The target is a bacterial DUF488 domain-containing protein.

Target sequence: MPANQHPIVYTIGHGTKDFHAIAAVLDNYRIATLIDVRSRPYSRHAPDFRRETLSPLARTAGFGYRWFGNTLGGLDETPHPASFLASITQVISLARTAPVALLCAEGEPTGCHRSTLLAPRLEDMGARVVHILPDGSARPHQPTLGF

Starting minibinder sequence: MLLGIIEREVNGKTYDIWIIAYEKDIYVIVLLRYENVLAAVSFKAKDGDPENPYEALVYKAGEEKPIYEFKGKDLKEGLERLYDIIEEEQKLSQ

Backbone model:
């Protein structure tokens, strides 16, 4: 592991924004790779974020794109542990070399599976999770217990 | 819980081997450094077999069914078998 720093994993939700707005925020945080954790990466109301559209948009804008929704998605109540852990370790491994952002549909992190499922597992595994909010600012993941 | 990461070089390529305690089992995740998960191995405790208390299940990246099963007595033996699998996968990718 890096000697003095936990790898940072950002999260971001697209909400009602188009890709151009999201890309500007990703640039501000120097994100190298967008990791899509939506179980169903399509939307009639957010066409930029349909997987077949988003992947080439991201690559043209200079971002890597990966879809991990089959293992890290919010709709799978009991993913196979080996597959889940493999995806978690790959996220952290990517984050060790360059900043990454997990992409969710919901703009707010509260109540989203990025906060309730993914961030606790990533932090147990040595990452530091930072949520990008709808206004473009960022805050470290905080436990919800009594807070 | 991450128990450790072991670095292993096989045929000039570096693999990171993550050892993770998760629920009652040990998982070993093998990554070709910064790229794809090559294999995932779970070491599950088995009832009633004192010589081979663990079943090791090896998963190829992206697959939910194991491609190898073997019995193991401890993590060291499981890692030794895993190194052979890594070497074999390198031959197939070339």
């Amino acid at each position: 592991m890096p000697a003095n720093q936990h790898p940072i994993v950002y999260t971001i939700g697209h909400g009602t924004k188009d890709f151009h707005a999201i890309a500007a925020v990703l640039d501000n945080y120097r994100i190298a790779t967008l990791i899509d954790v939506r179980s169903r990466p399509y939307s009639r109301h957010a066409p930029d974020f349909r997987r077949e559209t988003l992947s080439p948009l991201a690559r043209t804008a200079g971002f890597g794109y990966r879809w991990f929704g089959n293992t890290l998605g919010g709709l799978d109540e009991t993913p196979h542990p080996a597959s889940f852990l493999a995806s978690i370790t790959q996220v952290i491994s990517l984050a060790r070399t360059a900043p990454v952002a997990l992409l969710c549909a919901e703009g707010e992190p509260t109540g989203c599976h990025r906060s309730t499922l993914l961030a606790p597992r990533l932090e147990d595994m040595g990452a530091r999770v930072v949520h990008i909010l709808p206004d473009g600012s960022a805050r470290p993941h905080q436990p919800t217990l009594g807070f | 819980m991450l128990l450790g990461i072991i670095e292993r070089e096989v045929n000039g390529k570096t693999y990171d081997i993550w050892i993770i305690a998760y629920e009652k089992d040990i998982y070993v995740i093998v990554l070709l450094r910064y790229e794809n998960v090559l294999a995932a191995v779970s070491f599950k405790a088995k009832d009633g077999d004192p010589e081979n208390p663990y079943e090791a299940l090896v998963y190829k990246a992206g697959e939910e069914k194991p491609i190898y099963e073997f019995k193991g007595k401890d993590l060291k033996e499981g890692l030794e078998r895993l190194y052979d699998i890594i070497e074999e996968e390198q031959k197939l990718s070339q």

All structures and all effects of sequence changes described here were inferred from computational predictions, and none was measured.

## Design 1: Y27->V

In the starting design, Y27 on the binder's third strand lay against the target's helical residues P81, A82 and L85. Applied to this binder, Y27->V was predicted to be highly detrimental to binding the target.

The variant could not be placed reliably on the target, so its contacts were unknown. A tyrosine ring can span several small or aliphatic side chains, and the much shorter valine probably could not cover the same patch. The starting design remained the current lead.

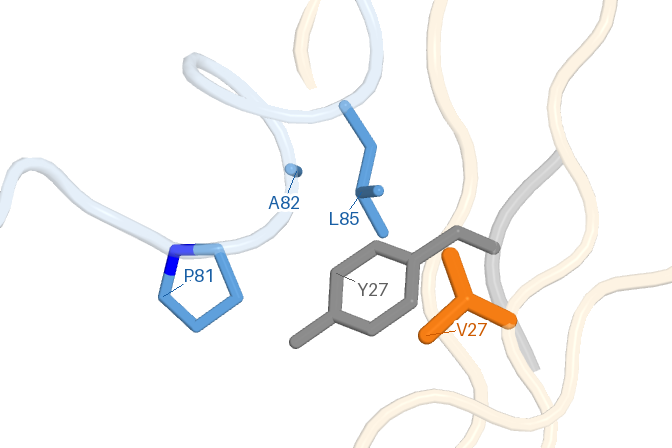
The Y27->V site with target residues P81, A82 and L85, with the old side chain in gray, the new one in orange and the target's residues in blue. Throughout, dashed lines are the polar contacts of just the one model drawn; the description keeps to bonds found in a majority of the models.

## Design 2: Y22->W

Binder residue Y22, on the second strand, rested on the target's P81 and L85. The Y22->W variant's predicted affinity for the target was lower than that of the current lead.

The tryptophan still touched P81, reached F84 and formed a hydrogen bond to the backbone of P79, but it no longer met L85. The binder also shifted, separating its Y27 from target A82 and L85, and its I29 from A86. The larger ring seemed to win local contacts at the expense of its neighbors' fit. Y22 was kept.

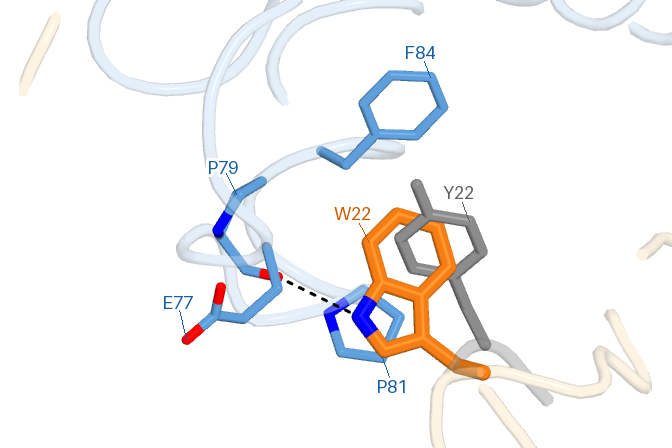
Y22->W beside target residues E77, P79, P81 and F84, with the old binder laid onto the new pose.

## Design 3: I20->M

I20, also on the binder's second strand, made nonpolar contacts with the target's L85 and M125. When I20->M was introduced into the current lead, modelled binding to the target was greatly weakened.

No dependable arrangement of the complex emerged. Methionine is hydrophobic too, but it is longer and more flexible, and it lacks the beta branch that makes isoleucine well suited to a strand. Shape therefore appeared to matter here as well as hydrophobicity, and I20 stayed.

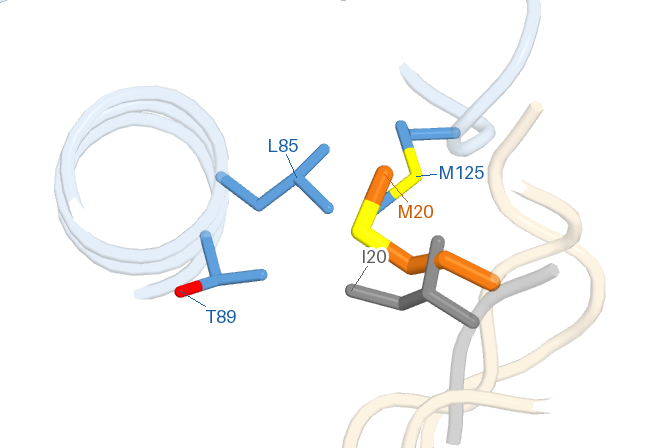
I20->M near target residues L85, T89 and M125, with the variant laid onto the earlier design's pose.

## Design 4: R33->E + Y34->H

These mutations fell in the binder's loop between strands three and four. R33 had no persistent contact with the target, while Y34 leaned on target T97. All told, the R33->E + Y34->H variant was predicted to bind the target more strongly.

Neither new residue touched the target consistently. The binder moved so that its I26 met target P81 and its V28 met P81 and A82, while Y27 let go of P81, A82 and L85. The charge reversal or the smaller ring may have allowed a different seating, but their effects could not be separated. This variant became the current lead, and both mutations were carried forward.

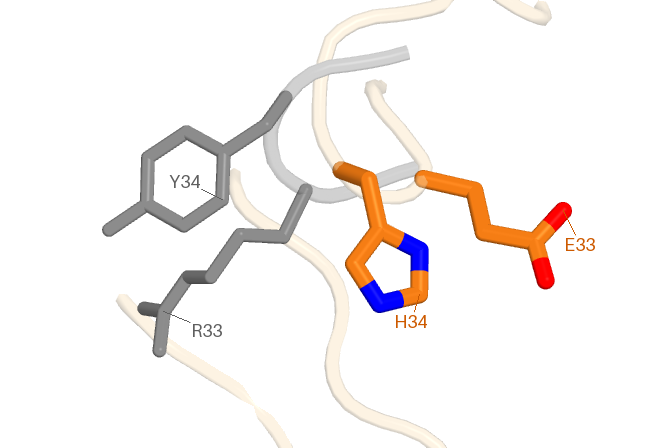
R33->E + Y34->H, with the old binder laid onto the new pose and no target residue close enough to be drawn.

## Design 5: L57->H

In the current lead, L57 on the binder's fifth strand touched H80, in a target loop. In the prediction, variant L57->H was classed as affinity-preserving.

The new histidine lay against H80 as the leucine had. This contact at the edge of the interface apparently did not require an aliphatic side chain. The mutation was not adopted.

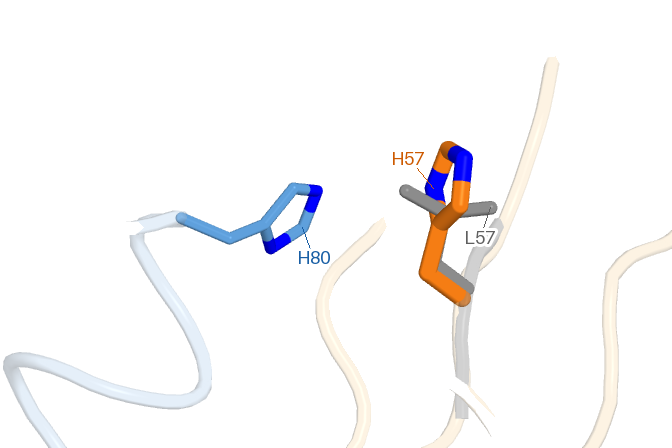
L57->H next to target residue H80.

## Design 6: A56->V

A56, also on the binder's fifth strand, had no lasting contact with the target. Our calculations indicated that A56->V favored complex formation with the target.

The valine made no lasting contact either. Elsewhere, binder E35 gained a contact with target L94 and lost a backbone hydrogen bond to S93, while binder V37 lost its contact with T89 and its backbone hydrogen bond to Q90. These changes did not explain the gain. Valine suits beta strands better than alanine does, so it may have steadied the binder's sheet. A56->V was carried forward into the current lead.

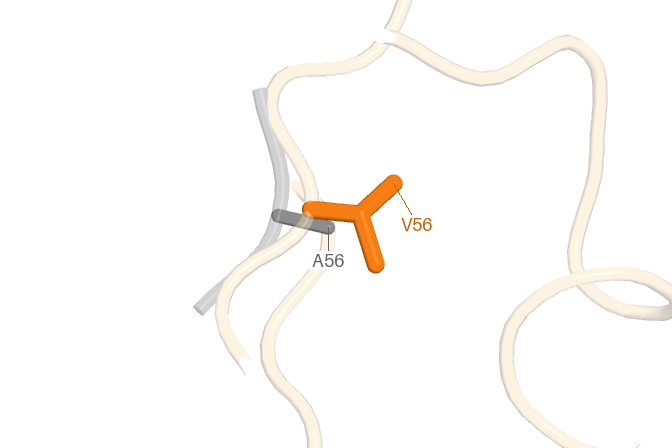
A56->V, with no target residue near enough to be drawn.

## Design 7: L2->A + W18->S

L2, on the binder's first strand, touched target M125. W18, on the second strand, spread across the target's T89, I92, R96 and M125. Applied to this binder, L2->A + W18->S was predicted to be detrimental to binding the target.

Neither small side chain held a contact with the target. The contacts of binder E35 and V37 that were lost in design 6 returned, and E35 left L94. The likely cost was the removal of nonpolar cover from the patch around target I92 and M125, although the share due to each mutation was unknown. The current lead was retained.

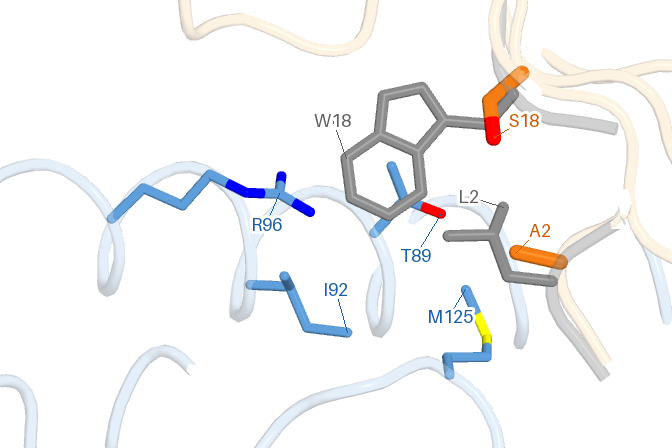
L2->A + W18->S with target residues T89, I92, R96 and M125.

## Design 8: L2->H + E23->I

Binder L2 sat against target M125, and E23, in a binder loop, only grazed target R121. Compared with the current lead, the L2->H + E23->I variant had a much lower predicted affinity for the target.

H2 still touched M125 and I23 still grazed R121, so the contacts alone did not account for the drop. Histidine is a more polar partner for methionine than leucine is, and removing an acid near an arginine may have cost some electrostatic attraction. Either change could have been responsible, and neither was kept.

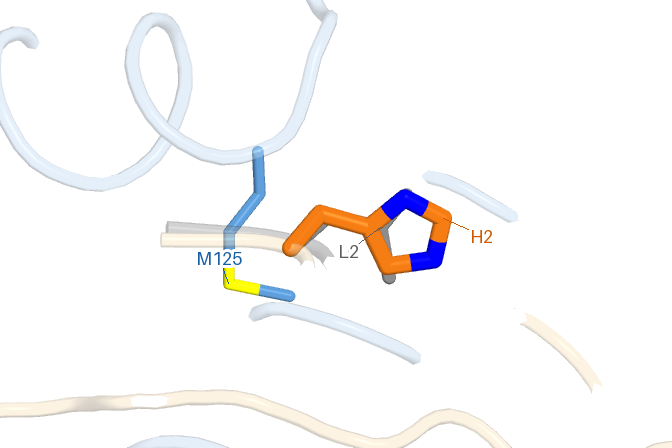
The L2->H mutation beside target residue M125.

## Design 9: V30->T + V37->D

V30, on the binder's third strand, contacted the target's A86 and T89, while V37, on the fourth, contacted A86 and Q90. When V30->T + V37->D was introduced into the current lead, predicted binding was sharply weakened.

The binder adopted a different pose. T30 retained only T89, and D37 formed a salt bridge with target R66 in place of the valine's contacts. Both side chains that had covered A86 were now polar, which plausibly suited that small nonpolar residue poorly. The salt bridge did not rescue the pair, and both valines stayed.

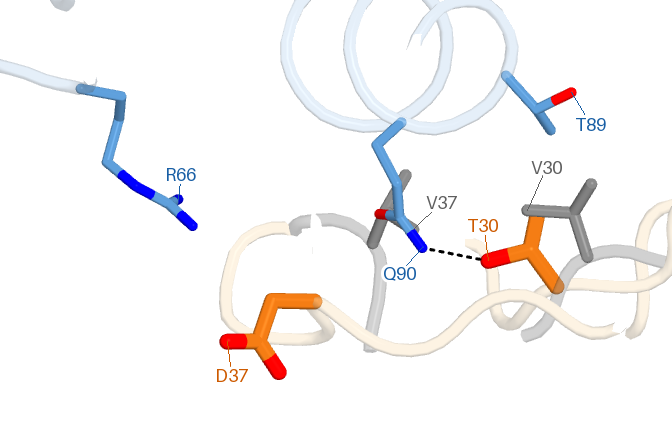
V30->T + V37->D with target residues R66, T89 and Q90, and the old binder laid onto the new pose.

## Design 10: L2->Y + N36->T

Binder L2 rested on target M125, and N36, on the binder's fourth strand, just brushed target Q90. All told, the L2->Y + N36->T variant was expected to bind the target more weakly.

Y2 had no stable contact with the target, and T36 remained only marginally in touch with Q90. The pose shifted: binder W18 gained target S93 and Y27 regained P81 and A82, but Y22 left F84, and I26 and V28 left P81. Leucine may have fitted M125 better than alanine, histidine or tyrosine, though each of those came with a second mutation. The current lead was unchanged.

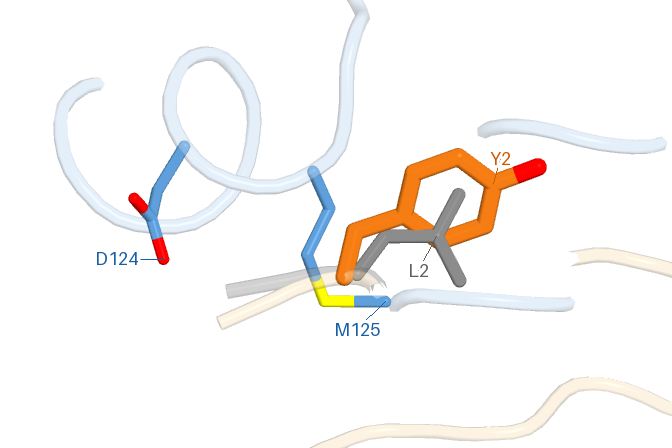
The L2->Y mutation near target residues D124 and M125.

## Design 11: E35->W + S42->T

Both positions lay on the binder's fourth strand. E35 made a backbone hydrogen bond to target Q90 and touched S93 and L94, while S42 skimmed target H80 and A82. The model marked variant E35->W + S42->T as affinity-lowering.

W35 preserved the glutamate's contacts and added T97, T42 settled on A82, and binder D16 formed a salt bridge with target R96. However, binder Y22 lost target F84, and I26 and V28 lost P81. The added bulk may have loosened the binder around P81, outweighing the new contacts. Neither mutation was carried forward.

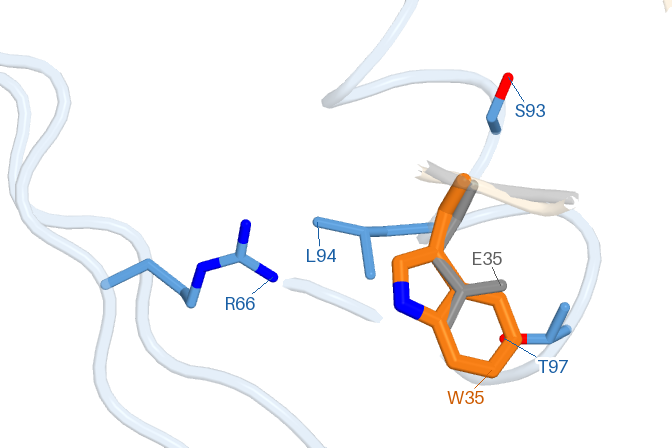
The E35->W mutation among target residues R66, S93, L94 and T97.

## Design 12: E7->K

E7, on the binder's first strand, made no regular contact with the target. Our calculations indicated that E7->K was essentially neutral toward complex formation.

The lysine also stayed clear of the target, which probably explained why a charge reversal was tolerated. The contacts of binder E35 with target S93 and of V37 with T89 and Q90, lost in design 6, reappeared without evident benefit. E7 was retained.

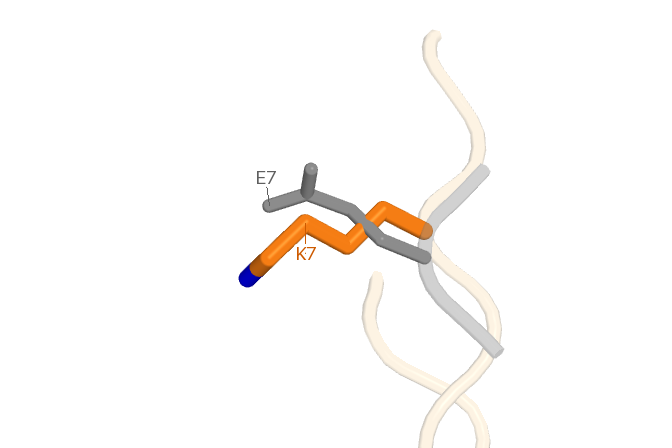
E7->K, with no target residue close enough to be shown.

## Design 13: I6->E

The neighboring binder residue I6 likewise lacked any consistent contact with the target. Applied to this binder, I6->E was predicted to be roughly neutral for binding.

The glutamate found no partner on the target. The same E35 and V37 contacts returned, and E35 left target L94. Position 6 seemed to contribute little to the interface, although that did not establish that the binder's fold would be equally stable. The current lead stood.

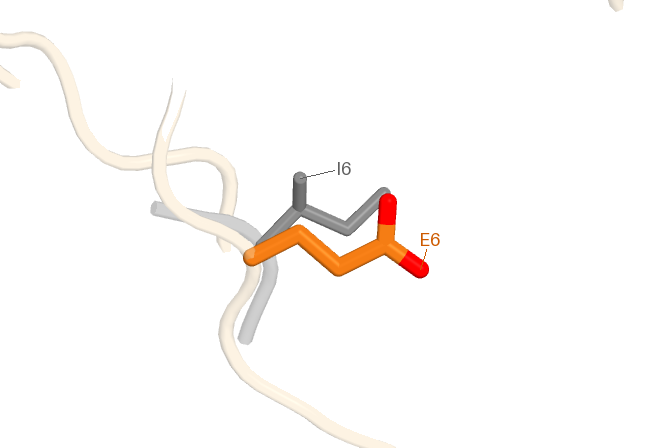
I6->E, with no target residue within drawing range.

## Design 14: K24->E

K24 lay in the loop between the binder's second and third strands, without a sustained contact to the target. The K24->E variant's computed affinity was about the same as that of the current lead.

E24 did not engage the target, and the contacts of binder E35 and V37 changed just as in design 13. Because these backbone hydrogen bonds came and went with unrelated mutations, they were probably marginal interactions. K24 was kept.

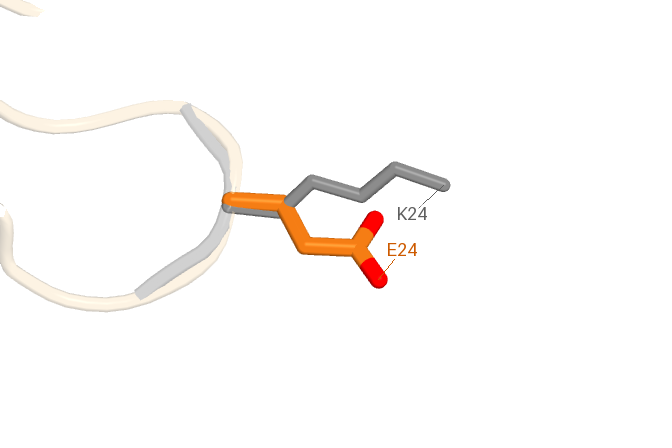
K24->E, with no target residue near enough to appear.

## Design 15: L57->Y

Binder L57 still rested against target H80. When L57->Y was introduced into the current lead, predicted binding was left essentially unchanged.

The tyrosine made only glancing contact with H80. Leucine, histidine and tyrosine had all fared alike here, suggesting that this contact carried little of the interface. The mutation was not adopted.

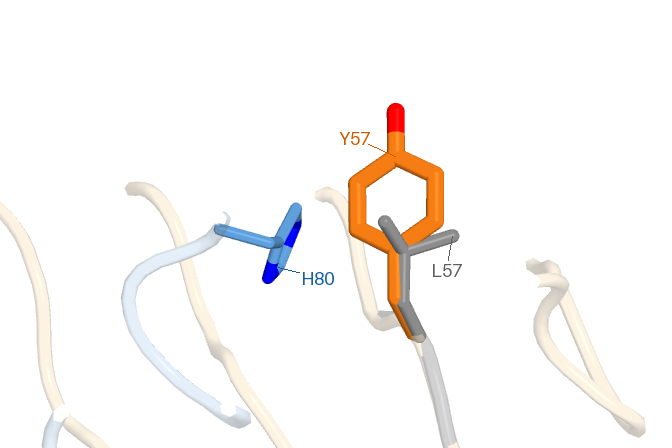
L57->Y beside target residue H80.

## Design 16: N36->P

N36, just after the binder's loop containing H34, had only a slight contact with target Q90. All told, the N36->P variant was predicted to bind the target far more strongly.

The proline lay against both A86 and Q90. The binder shifted, bringing its W18 onto target S93 and Y27 back onto P81 and A82, while I26 and V28 gave up their contacts at that end of the helix. Proline offers a compact nonpolar ring and restricts the backbone, so it may have both covered A86 and held the preceding loop in a useful shape. Design 10, with threonine here, had shown similar W18 and Y27 contacts, so those alone were unlikely to explain the gain. N36->P was carried forward.

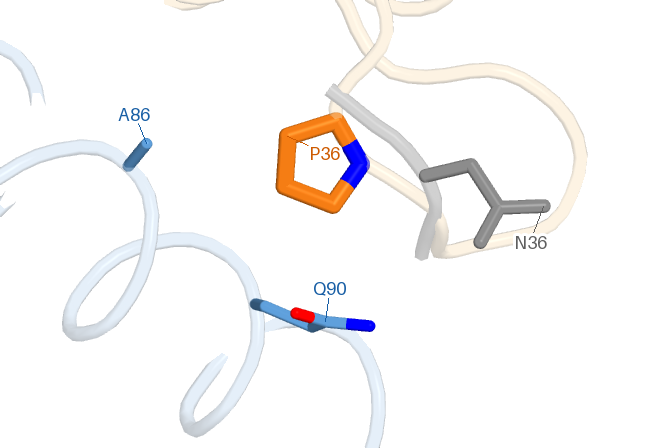
N36->P with target residues A86 and Q90, and the old binder laid onto the new pose.

## What the target wants from a binder

The best design overall was design 16, carrying R33->E + Y34->H + A56->V + N36->P. Its interface was modelled with confidence, and its predicted binding was far stronger than that of the starting design.

Final sequence: MLLGIIEREVNGKTYDIWIIAYEKDIYVIVLLEHEPVLAAVSFKAKDGDPENPYEVLVYKAGEEKPIYEFKGKDLKEGLERLYDIIEEEQKLSQ

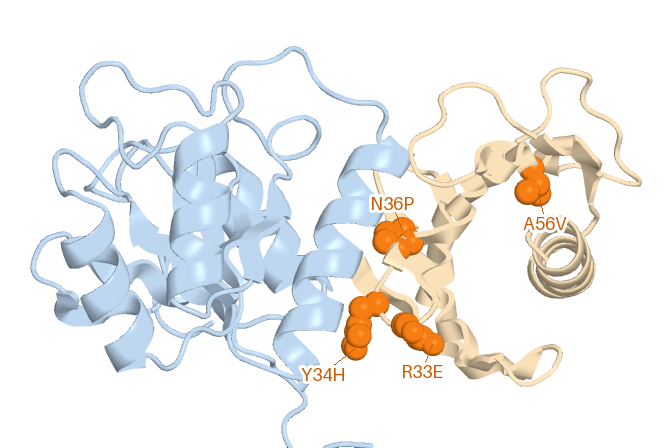
The whole final complex, with the target in pale blue, the binder in pale orange and the side chains that differ from the start as orange spheres.

The predictions favored a beta sheet that laid well-fitted nonpolar side chains along the target helix from P81 to I92 and onto nearby M125. In the final model, the binder's tyrosines Y22 and Y27 covered target P81 and L85, while branched I20 bridged L85 and M125. Binder I29 and L31 lay on T89, the broad ring of W18 spanned T89, I92, S93 and M125, and L2 also touched M125. The compact, rigid P36 fitted against A86 and Q90.

Polar contacts bordered this core. Binder H34 formed hydrogen bonds with target Q90 and S93, and E35 paired with R66 and Q90, although their individual contributions were not isolated. Away from the target, strand-friendly valine was favored over alanine at binder position 56, while positions 6, 7, 24 and 57 tolerated the substitutions tried.

The predictions argued against valine at binder position 27, tryptophan at 22 and methionine at 20. With less certainty, because the mutations came in pairs, they also argued against replacing L2, shrinking W18, making V30 and V37 polar, or adding bulk at 35 and 42. Extra hydrogen bonds or salt bridges were not favored when they came with a poorer fit along the target helix.